Redesigning a minibinder against YoeB from Reichenbachiella

The target was the putative mRNA interferase YoeB from Reichenbachiella, or possibly one domain of it.

Target sequence: MAILKFSSHAWLDYNHWQKNDLRIKIEIDKLCLSIVETPYEGEGYPQPLAYDLQNIWCRRINMEHRLIYRIHKGWIEILQCRLHY

Starting minibinder, 65 residues: MKAKGAKEFTKDDAEYLWNLLQYFDDDDPVTIIVQKKGKPTVFKFPSAKELKKFLKKLKKLLKKQ

Backbone model:
Amino acid sequence: MAILKFSSHAWLDYNHWQKNDLRIKIEIDKLCLSIVETPYEGEGYPQPLAYDLQNIWCRRINMEHRLIYRIHKGWIEILQCRLHY
Amino acid sequence: MKAKGAKEFTKDDAEYLWNLLQYFDDDDPVTIIVQKKGKPTVFKFPSAKELKKFLKKLKKLLKKQ
Repeated sequence: MAILKFSSHAWLDYNHWQKNDLRIKIEIDKLCLSIVETPYEGEGYPQPLAYDLQNIWCRRINMEHRLIYRIHKGWIEILQCRLHY
Repeated sequence: MKAKGAKEFTKDDAEYLWNLLQYFDDDDPVTIIVQKKGKPTVFKFPSAKELKKFLKKLKKLLKKQ
């Protein structure tokens, strides 16, 4: 059993994609499955945003958009899935 | 509603999720992925409050078993 929690920001992003571009929403779903299987490797070129104790990572949705997530003990927090830093 | 998805969760799953709710805001959406035979079943709750409601019902069902 794997648990993902969306922040309010990430949920607005996700709902935006569900309404405006299902291809991006489907890619986010695919990345989420990869993240819960292997949080530090896999699809979307996973890279840390900072090498610190916060465990914040990034995967590529496409050329414009990134999936930003934090790795917790026993669950994943999705922080953002629209635009990139 | 009673038949949908409840059989995917054990008593231990329900207790674990219940304990995690303390880290979530009531309005936070929660996605739970349960894998069976290599095929994931995805449960999307629009808020942790909805997850809490589901867990209360699930606990009642599991007590009857």

The site centred on the target's N-terminal strand, Ala2 to Phe6, together with nearby residues including Met1, Trp11, Leu33, Val36, Glu37 and Trp75. The starting binder paired its first strand with that target strand through backbone hydrogen bonds, and laid its first helix over Met1, Ile3 and Trp75. Every structure and outcome here reflects how a structure prediction model saw the interface, and none was measured in a laboratory.

The first design made one substitution, P29H. The binder's Pro29, in a loop, formed a backbone hydrogen bond with target Phe6 and rested against Phe6 and Trp11. The predicted effect was positive, and P29H was carried forward. His29 kept the hydrogen bond and the Trp11 contact. Its flat ring may have suited the tryptophan, but no added contact explained the gain.

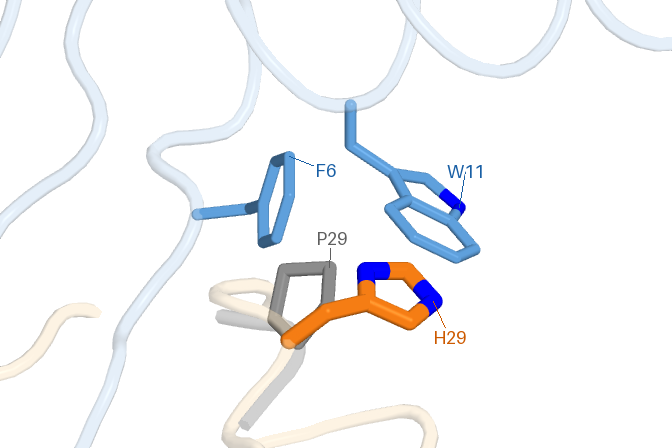
P29H beside target Phe6 and Trp11, with the old side chain gray, the new one orange and target residues blue. In every panel, a dashed line is a polar contact in that particular model; the text follows the consensus of the predictions, so the two can differ.

Next came L17V, F24W, V30A and T31F. The binder's helical Leu17 touched target Met1 and Ile3, and its loop residue Phe24 touched Lys5 and Trp75. In its first strand, Val30 grazed target Ile3 to Lys5 and Thr31 hydrogen-bonded to Leu4. By the model, this design was far less likely to bind, and it was dropped. The binder could not be placed reliably, so the cause remained unclear.

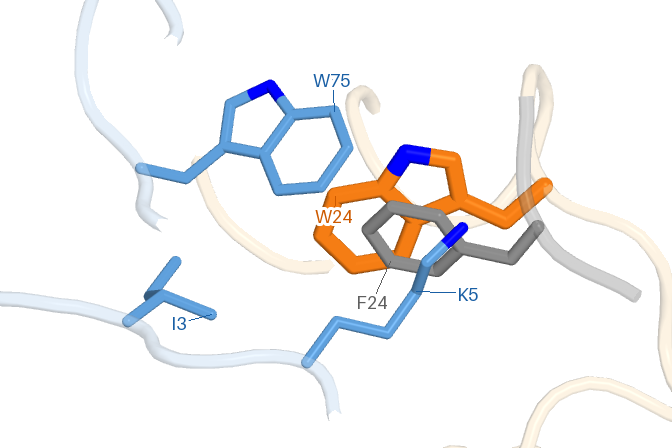
F24W with target Ile3, Lys5 and Trp75.

Y16E, L17I and L55V altered the binder's helices. Tyr16 touched target Ile3 and hydrogen-bonded to the Lys73 backbone, Leu17 met target Met1 and Ile3, and Leu55 had no lasting contact. The set was expected to enhance affinity and joined P29H in the best design so far. Glu16 and Ile17 both lay against target Met1, while binder Ile33 and Pro40 regained contact with target Val36 and Leu33. The binder may have settled more comfortably, though no single substitution could be credited.

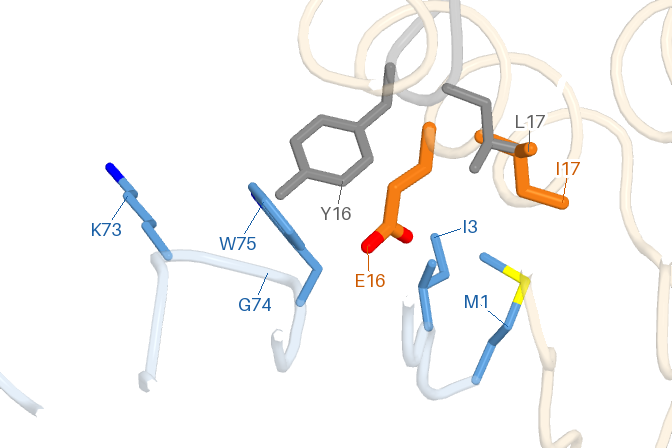
Y16E and L17I with target Met1, Ile3, Lys73, Gly74 and Trp75.

V30E changed the binder's strand valine that lightly brushed target Ile3, Leu4 and Lys5. The predicted effect was strongly negative, and Val30 stayed. No dependable binding arrangement emerged. Valine favors strands and tolerates burial, so a charged glutamate may have disturbed the pairing strand or been costly to shield from water.

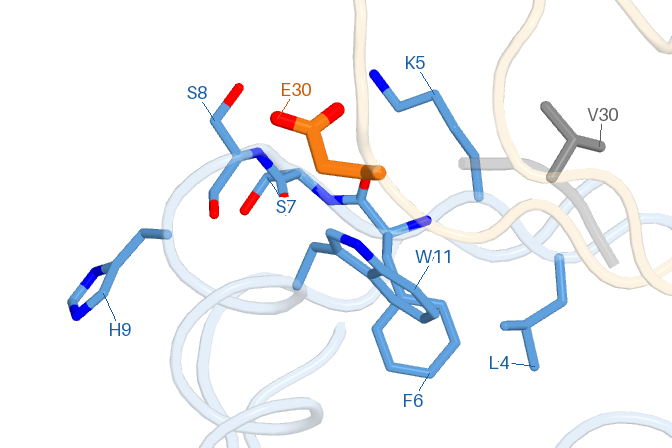
V30E laid onto the earlier design's pose, with target Leu4 through His9 and Trp11.

Another design combined I17L, H29K and Q35K. Binder Ile17 touched target Met1, His29 met target Phe6 and Trp11, and Gln35, in the first strand, leaned on target Glu37. The combination was expected to hurt and was set aside. Leu17 reached target Ile3, Lys29 kept the histidine's contacts, and Lys35 formed a salt bridge with Glu37, while binder Pro40 left target Leu33. An attractive new charge pair had not ensured a better prediction.

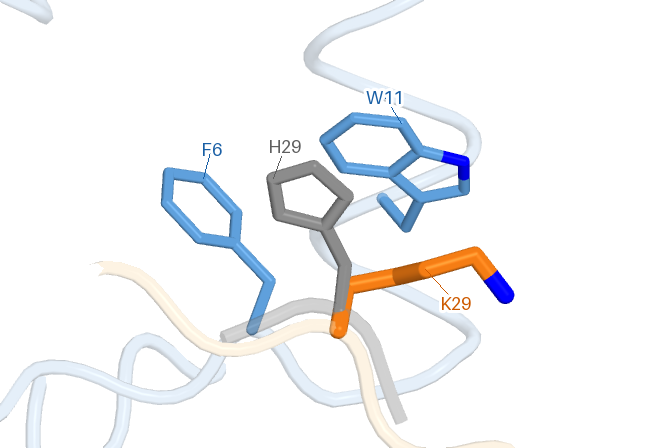
H29K with target Phe6 and Trp11.

F9D, E16I and L20W followed. The binder's loop residue Phe9 and helical Glu16 both touched target Met1, and its helical Leu20 sat against target Trp75. These substitutions were expected to reduce affinity greatly and were not kept. Trp20 spread across target Ile3 and Lys73 to Trp75, and Ile16 stayed on Met1, but Asp9 lost its contact. Removing hydrophobic cover from the methionine may have outweighed the broader tryptophan contact.

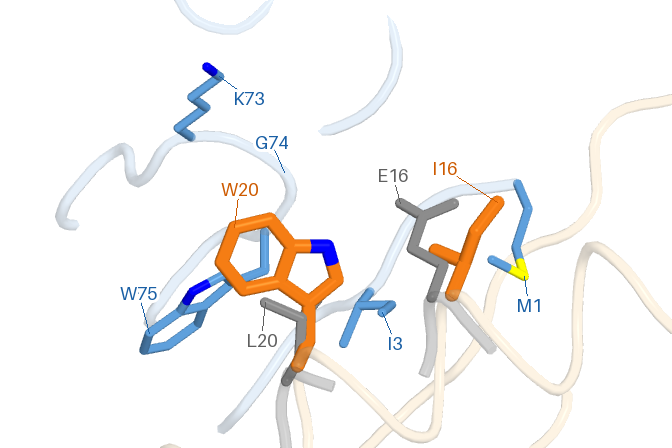
L20W and E16I with target Met1, Ile3, Lys73, Gly74 and Trp75.

The next design carried F9I, F24N and K44I. Binder Phe9 touched target Met1, and Phe24 covered target Ile3, Lys5 and Trp75. Lys44, in the binder's second strand, hydrogen-bonded to target Tyr14 near the similarly charged Lys25. The model made binding far less likely, so the design was discarded. The binder shifted: Ile9 lost Met1, Asn24 retained only Lys5, Ile44 skimmed target Trp11, and binder Asp28 lost its salt bridge to Lys5. Losing the aromatic rings plausibly loosened the hydrophobic patch.

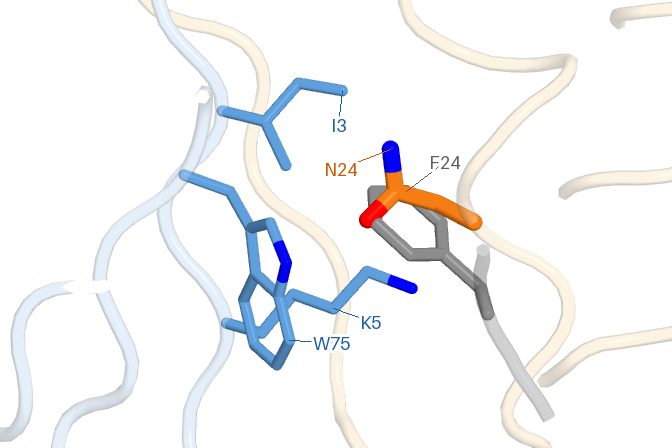
F24N with target Ile3, Lys5 and Trp75, the old binder laid onto the new pose.

K7H, H29K, I32V and K44I were then tried together. The binder's loop residue Lys7 had no stable contact, while His29 met target Phe6 and Trp11, strand residue Ile32 touched target Met1, and Lys44 bonded to target Tyr14. The predicted effect was negative, and none was retained. Val32 added target Ile3, Lys29 preserved the existing contacts, and neither His7 nor Ile44 engaged the target. H29K had now appeared in two unfavorable designs, although never alone.

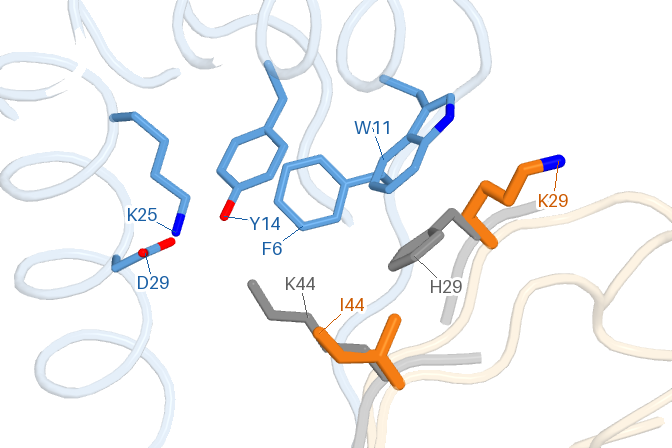
H29K and K44I with target Phe6, Trp11, Tyr14, Lys25 and Asp29.

D28Y, I32W, P40S and K44T made up another design. The binder's loop residue Asp28 formed a salt bridge with target Lys5, and its strand residues Ile32, Pro40 and Lys44 contacted target Met1, Leu33 and Tyr14, respectively. This set was expected to hurt badly and was rejected. The model found no convincing placement. The lost negative charge or a bulky tryptophan in the pairing strand could have contributed.

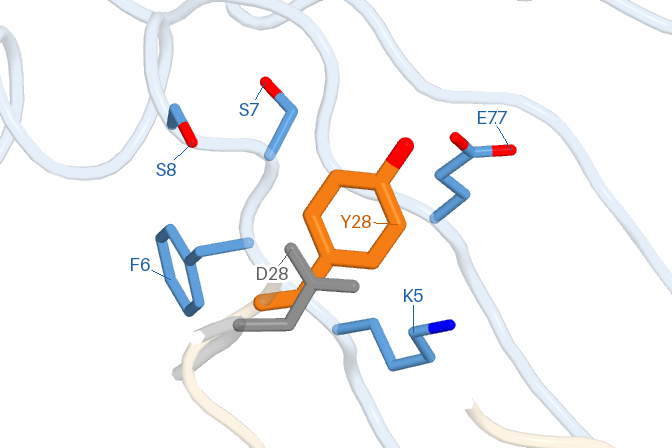
D28Y with target Lys5, Phe6, Ser7, Ser8 and Glu77.

H29I replaced only the binder histidine that bonded to the backbone of target Phe6 and touched Trp11. It was expected to reduce affinity, so His29 remained. Ile29 made the same contacts, which left the difference unexplained. Histidine's shape or backbone preferences may have fitted this loop better.

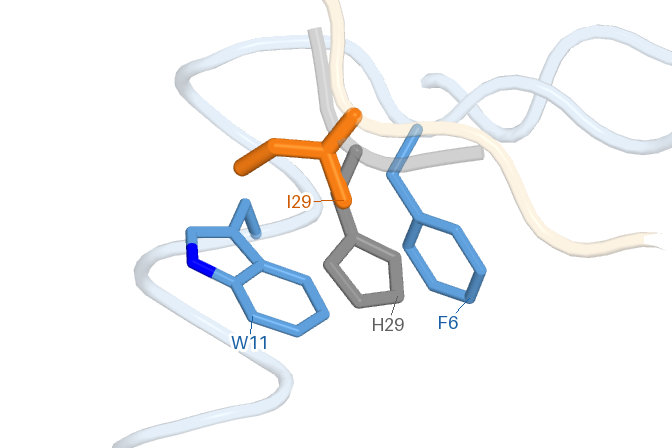
H29I with target Phe6 and Trp11.

Then came D26S, I32V, Q35K and K44N. The binder's loop residue Asp26 had no persistent contact, Ile32 touched target Met1, Gln35 touched target Glu37, and Lys44 bonded to target Tyr14 near Lys25. The predicted effect was strongly positive, and all four entered the best design so far. Val32 reached both Met1 and Ile3 on the target, Lys35 formed a salt bridge with Glu37, and Ser26 and Asn44 held no regular contact. Binder Asp28 gained target Phe6 and Ser7, and His29 settled against Phe6, though contact with target Leu33 was lost.

Better charge matching was a plausible reason, with attraction to Glu37 added and repulsion from Lys25 removed. Yet Q35K and I32V had each appeared in an unfavorable design, both times with H29K, so their separate contributions stayed unknown.

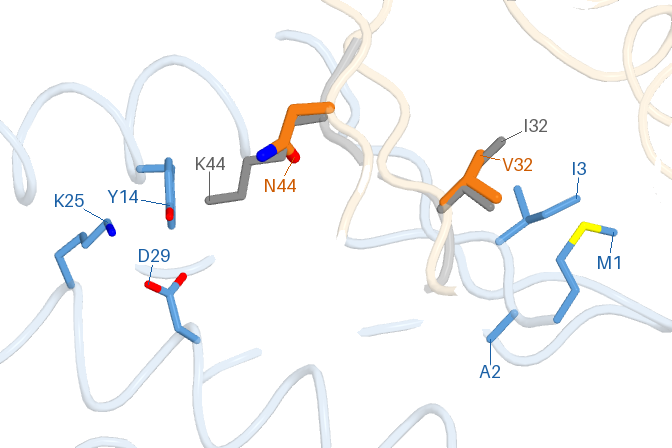
I32V and K44N with target Met1, Ala2, Ile3, Tyr14, Lys25 and Asp29.

F24I exchanged the binder ring that lay across target Ile3, Lys5 and Trp75. By the model, the design was less likely to bind, and Phe24 was kept. Ile24 held Lys5 and Trp75 but lost Ile3. Binder Ile17 and Leu20 picked up Ile3, while Leu20 left Trp75 and binder Phe9 left target Met1. The broad phenyl ring probably spanned this patch better than a shorter, branched side chain.

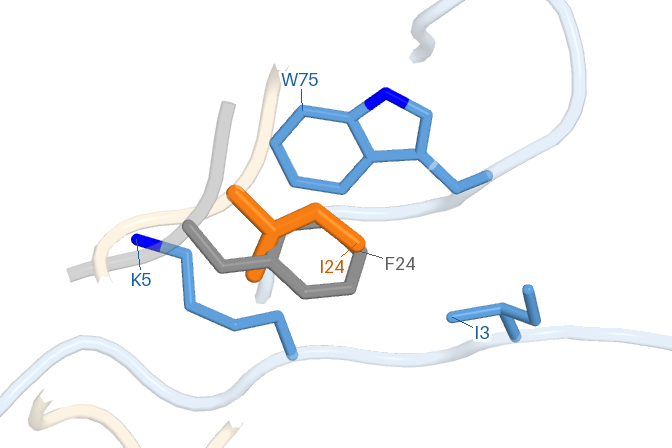
F24I with target Ile3, Lys5 and Trp75.

H29K, T31V and K63A came next. Binder His29 engaged target Phe6 and Trp11, Thr31 shared a backbone hydrogen bond with target Leu4, and Lys63, in the second helix, had no lasting contact. The trio was expected to hurt and was left behind. Lys29 kept the same partners, Val31 added close contact with Leu4 and Phe6, and Ala63 stayed uninvolved, but binder Asp28 lost target Phe6 and Ser7. Lysine at position 29 was again a suspect, perhaps because it unsettled the loop.

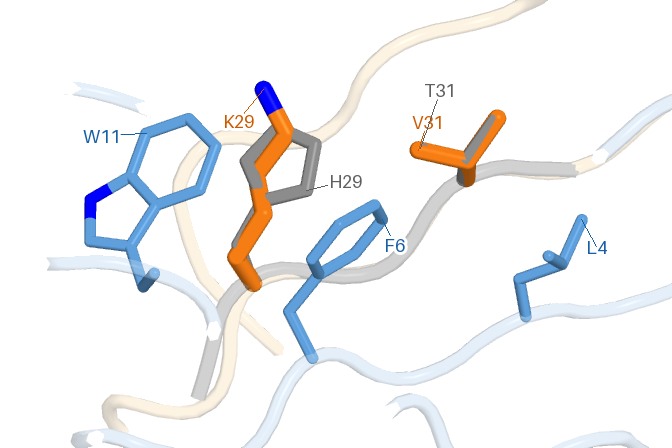
H29K and T31V with target Leu4, Phe6 and Trp11.

D28E lengthened the binder aspartate that formed a salt bridge with target Lys5 and also touched Phe6 and Ser7. The predicted effect was neutral, and Asp28 stayed. Glu28 kept the salt bridge while giving up Phe6 and Ser7, suggesting that the charge mattered more than those contacts.

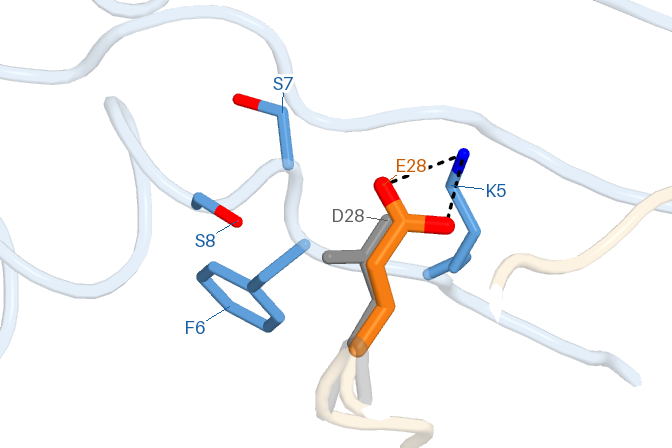
D28E with target Lys5, Phe6, Ser7 and Ser8.

D28P put proline in place of that same partner of target Lys5. It was expected to reduce affinity sharply and was not adopted. Pro28 lay against target Ser7, Ser8 and Trp11, and binder Asp27 took over the salt bridge. A neighboring acid apparently could not substitute fully, or proline's constrained backbone bent the loop unfavorably.

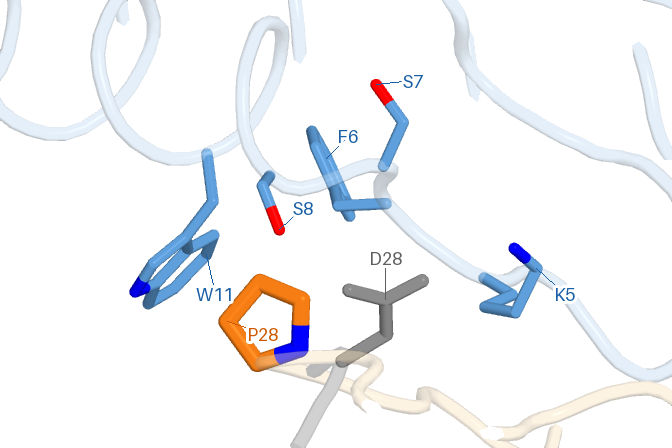
D28P with target Lys5, Phe6, Ser7, Ser8 and Trp11.

Another design joined I17H, H29F, V30L and K35T. Binder Ile17 touched target Met1, His29 met target Phe6 and Trp11, Val30 grazed the target strand, and Lys35 paired with target Glu37. Binding became much less likely in the model's view, and the set was dropped. Without a trustworthy placement, the effects of reshaping these contacts and removing the salt bridge could not be separated.

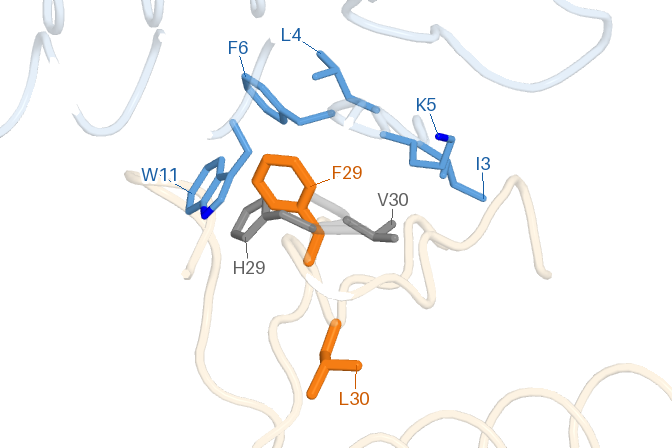
H29F and V30L laid onto the earlier design's pose, with target Ile3 through Phe6 and Trp11.

E16R reversed the charge of the binder's helical Glu16, which rested on target Met1. Predicted affinity was essentially unchanged, so Glu16 was retained. Arg16 also lay on Met1 and added a hydrogen bond to its backbone, while binder Asp28 lost target Phe6. The sign of the charge seemed to matter little here, perhaps because either side chain could offer its carbon stem to the methionine.

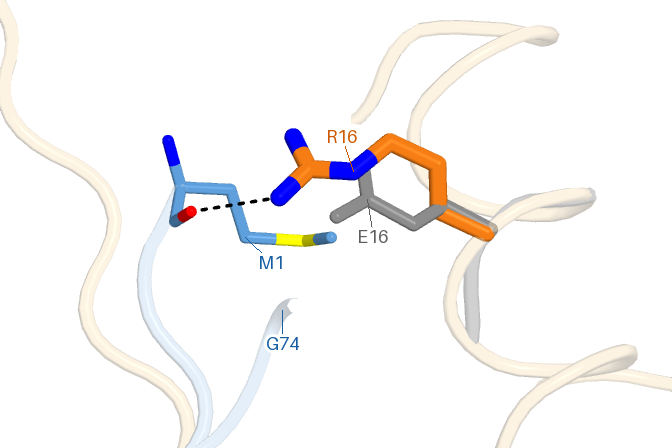
E16R with target Met1 and Gly74.

The best design overall carried Y16E, L17I, D26S, P29H, I32V, Q35K, K44N and L55V. By the model, it was far more likely to bind than the starting design, and its interface was predicted with confidence.

Final sequence: MKAKGAKEFTKDDAEEIWNLLQYFDSDDHVTVIVKKKGKPTVFNFPSAKELKKFVKKLKKLLKKQ

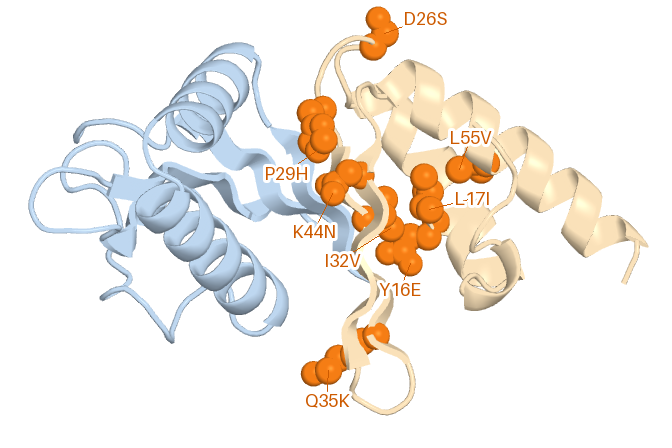
The whole final complex, with the target pale blue, the binder pale orange and side chains that differ from the start as orange spheres.

For this target, the predictions favored a binder whose positions 29, 31 and 33 paired by backbone hydrogen bonds with target Phe6, Leu4 and Ala2. Beside that pairing, they favored hydrophobic cover for target Met1, Ile3 and Trp75, supplied by binder Phe9, Ile17, Leu20, Tyr23, Phe24 and Val32. Complementary charges flanked it: aspartate or glutamate at 28 for target Lys5 and, with support only from combined substitutions, lysine at 35 for target Glu37. Binder position 16 accepted either glutamate or arginine.

Single substitutions gave the clearest advice, favoring phenylalanine over isoleucine at binder position 24, an acid over proline at 28, histidine over proline or isoleucine at 29, and valine over glutamate at 30. More tentatively, the predictions argued against replacing Phe9, placing lysine at 29, or adding bulky aromatic side chains at 20, 31 or 32.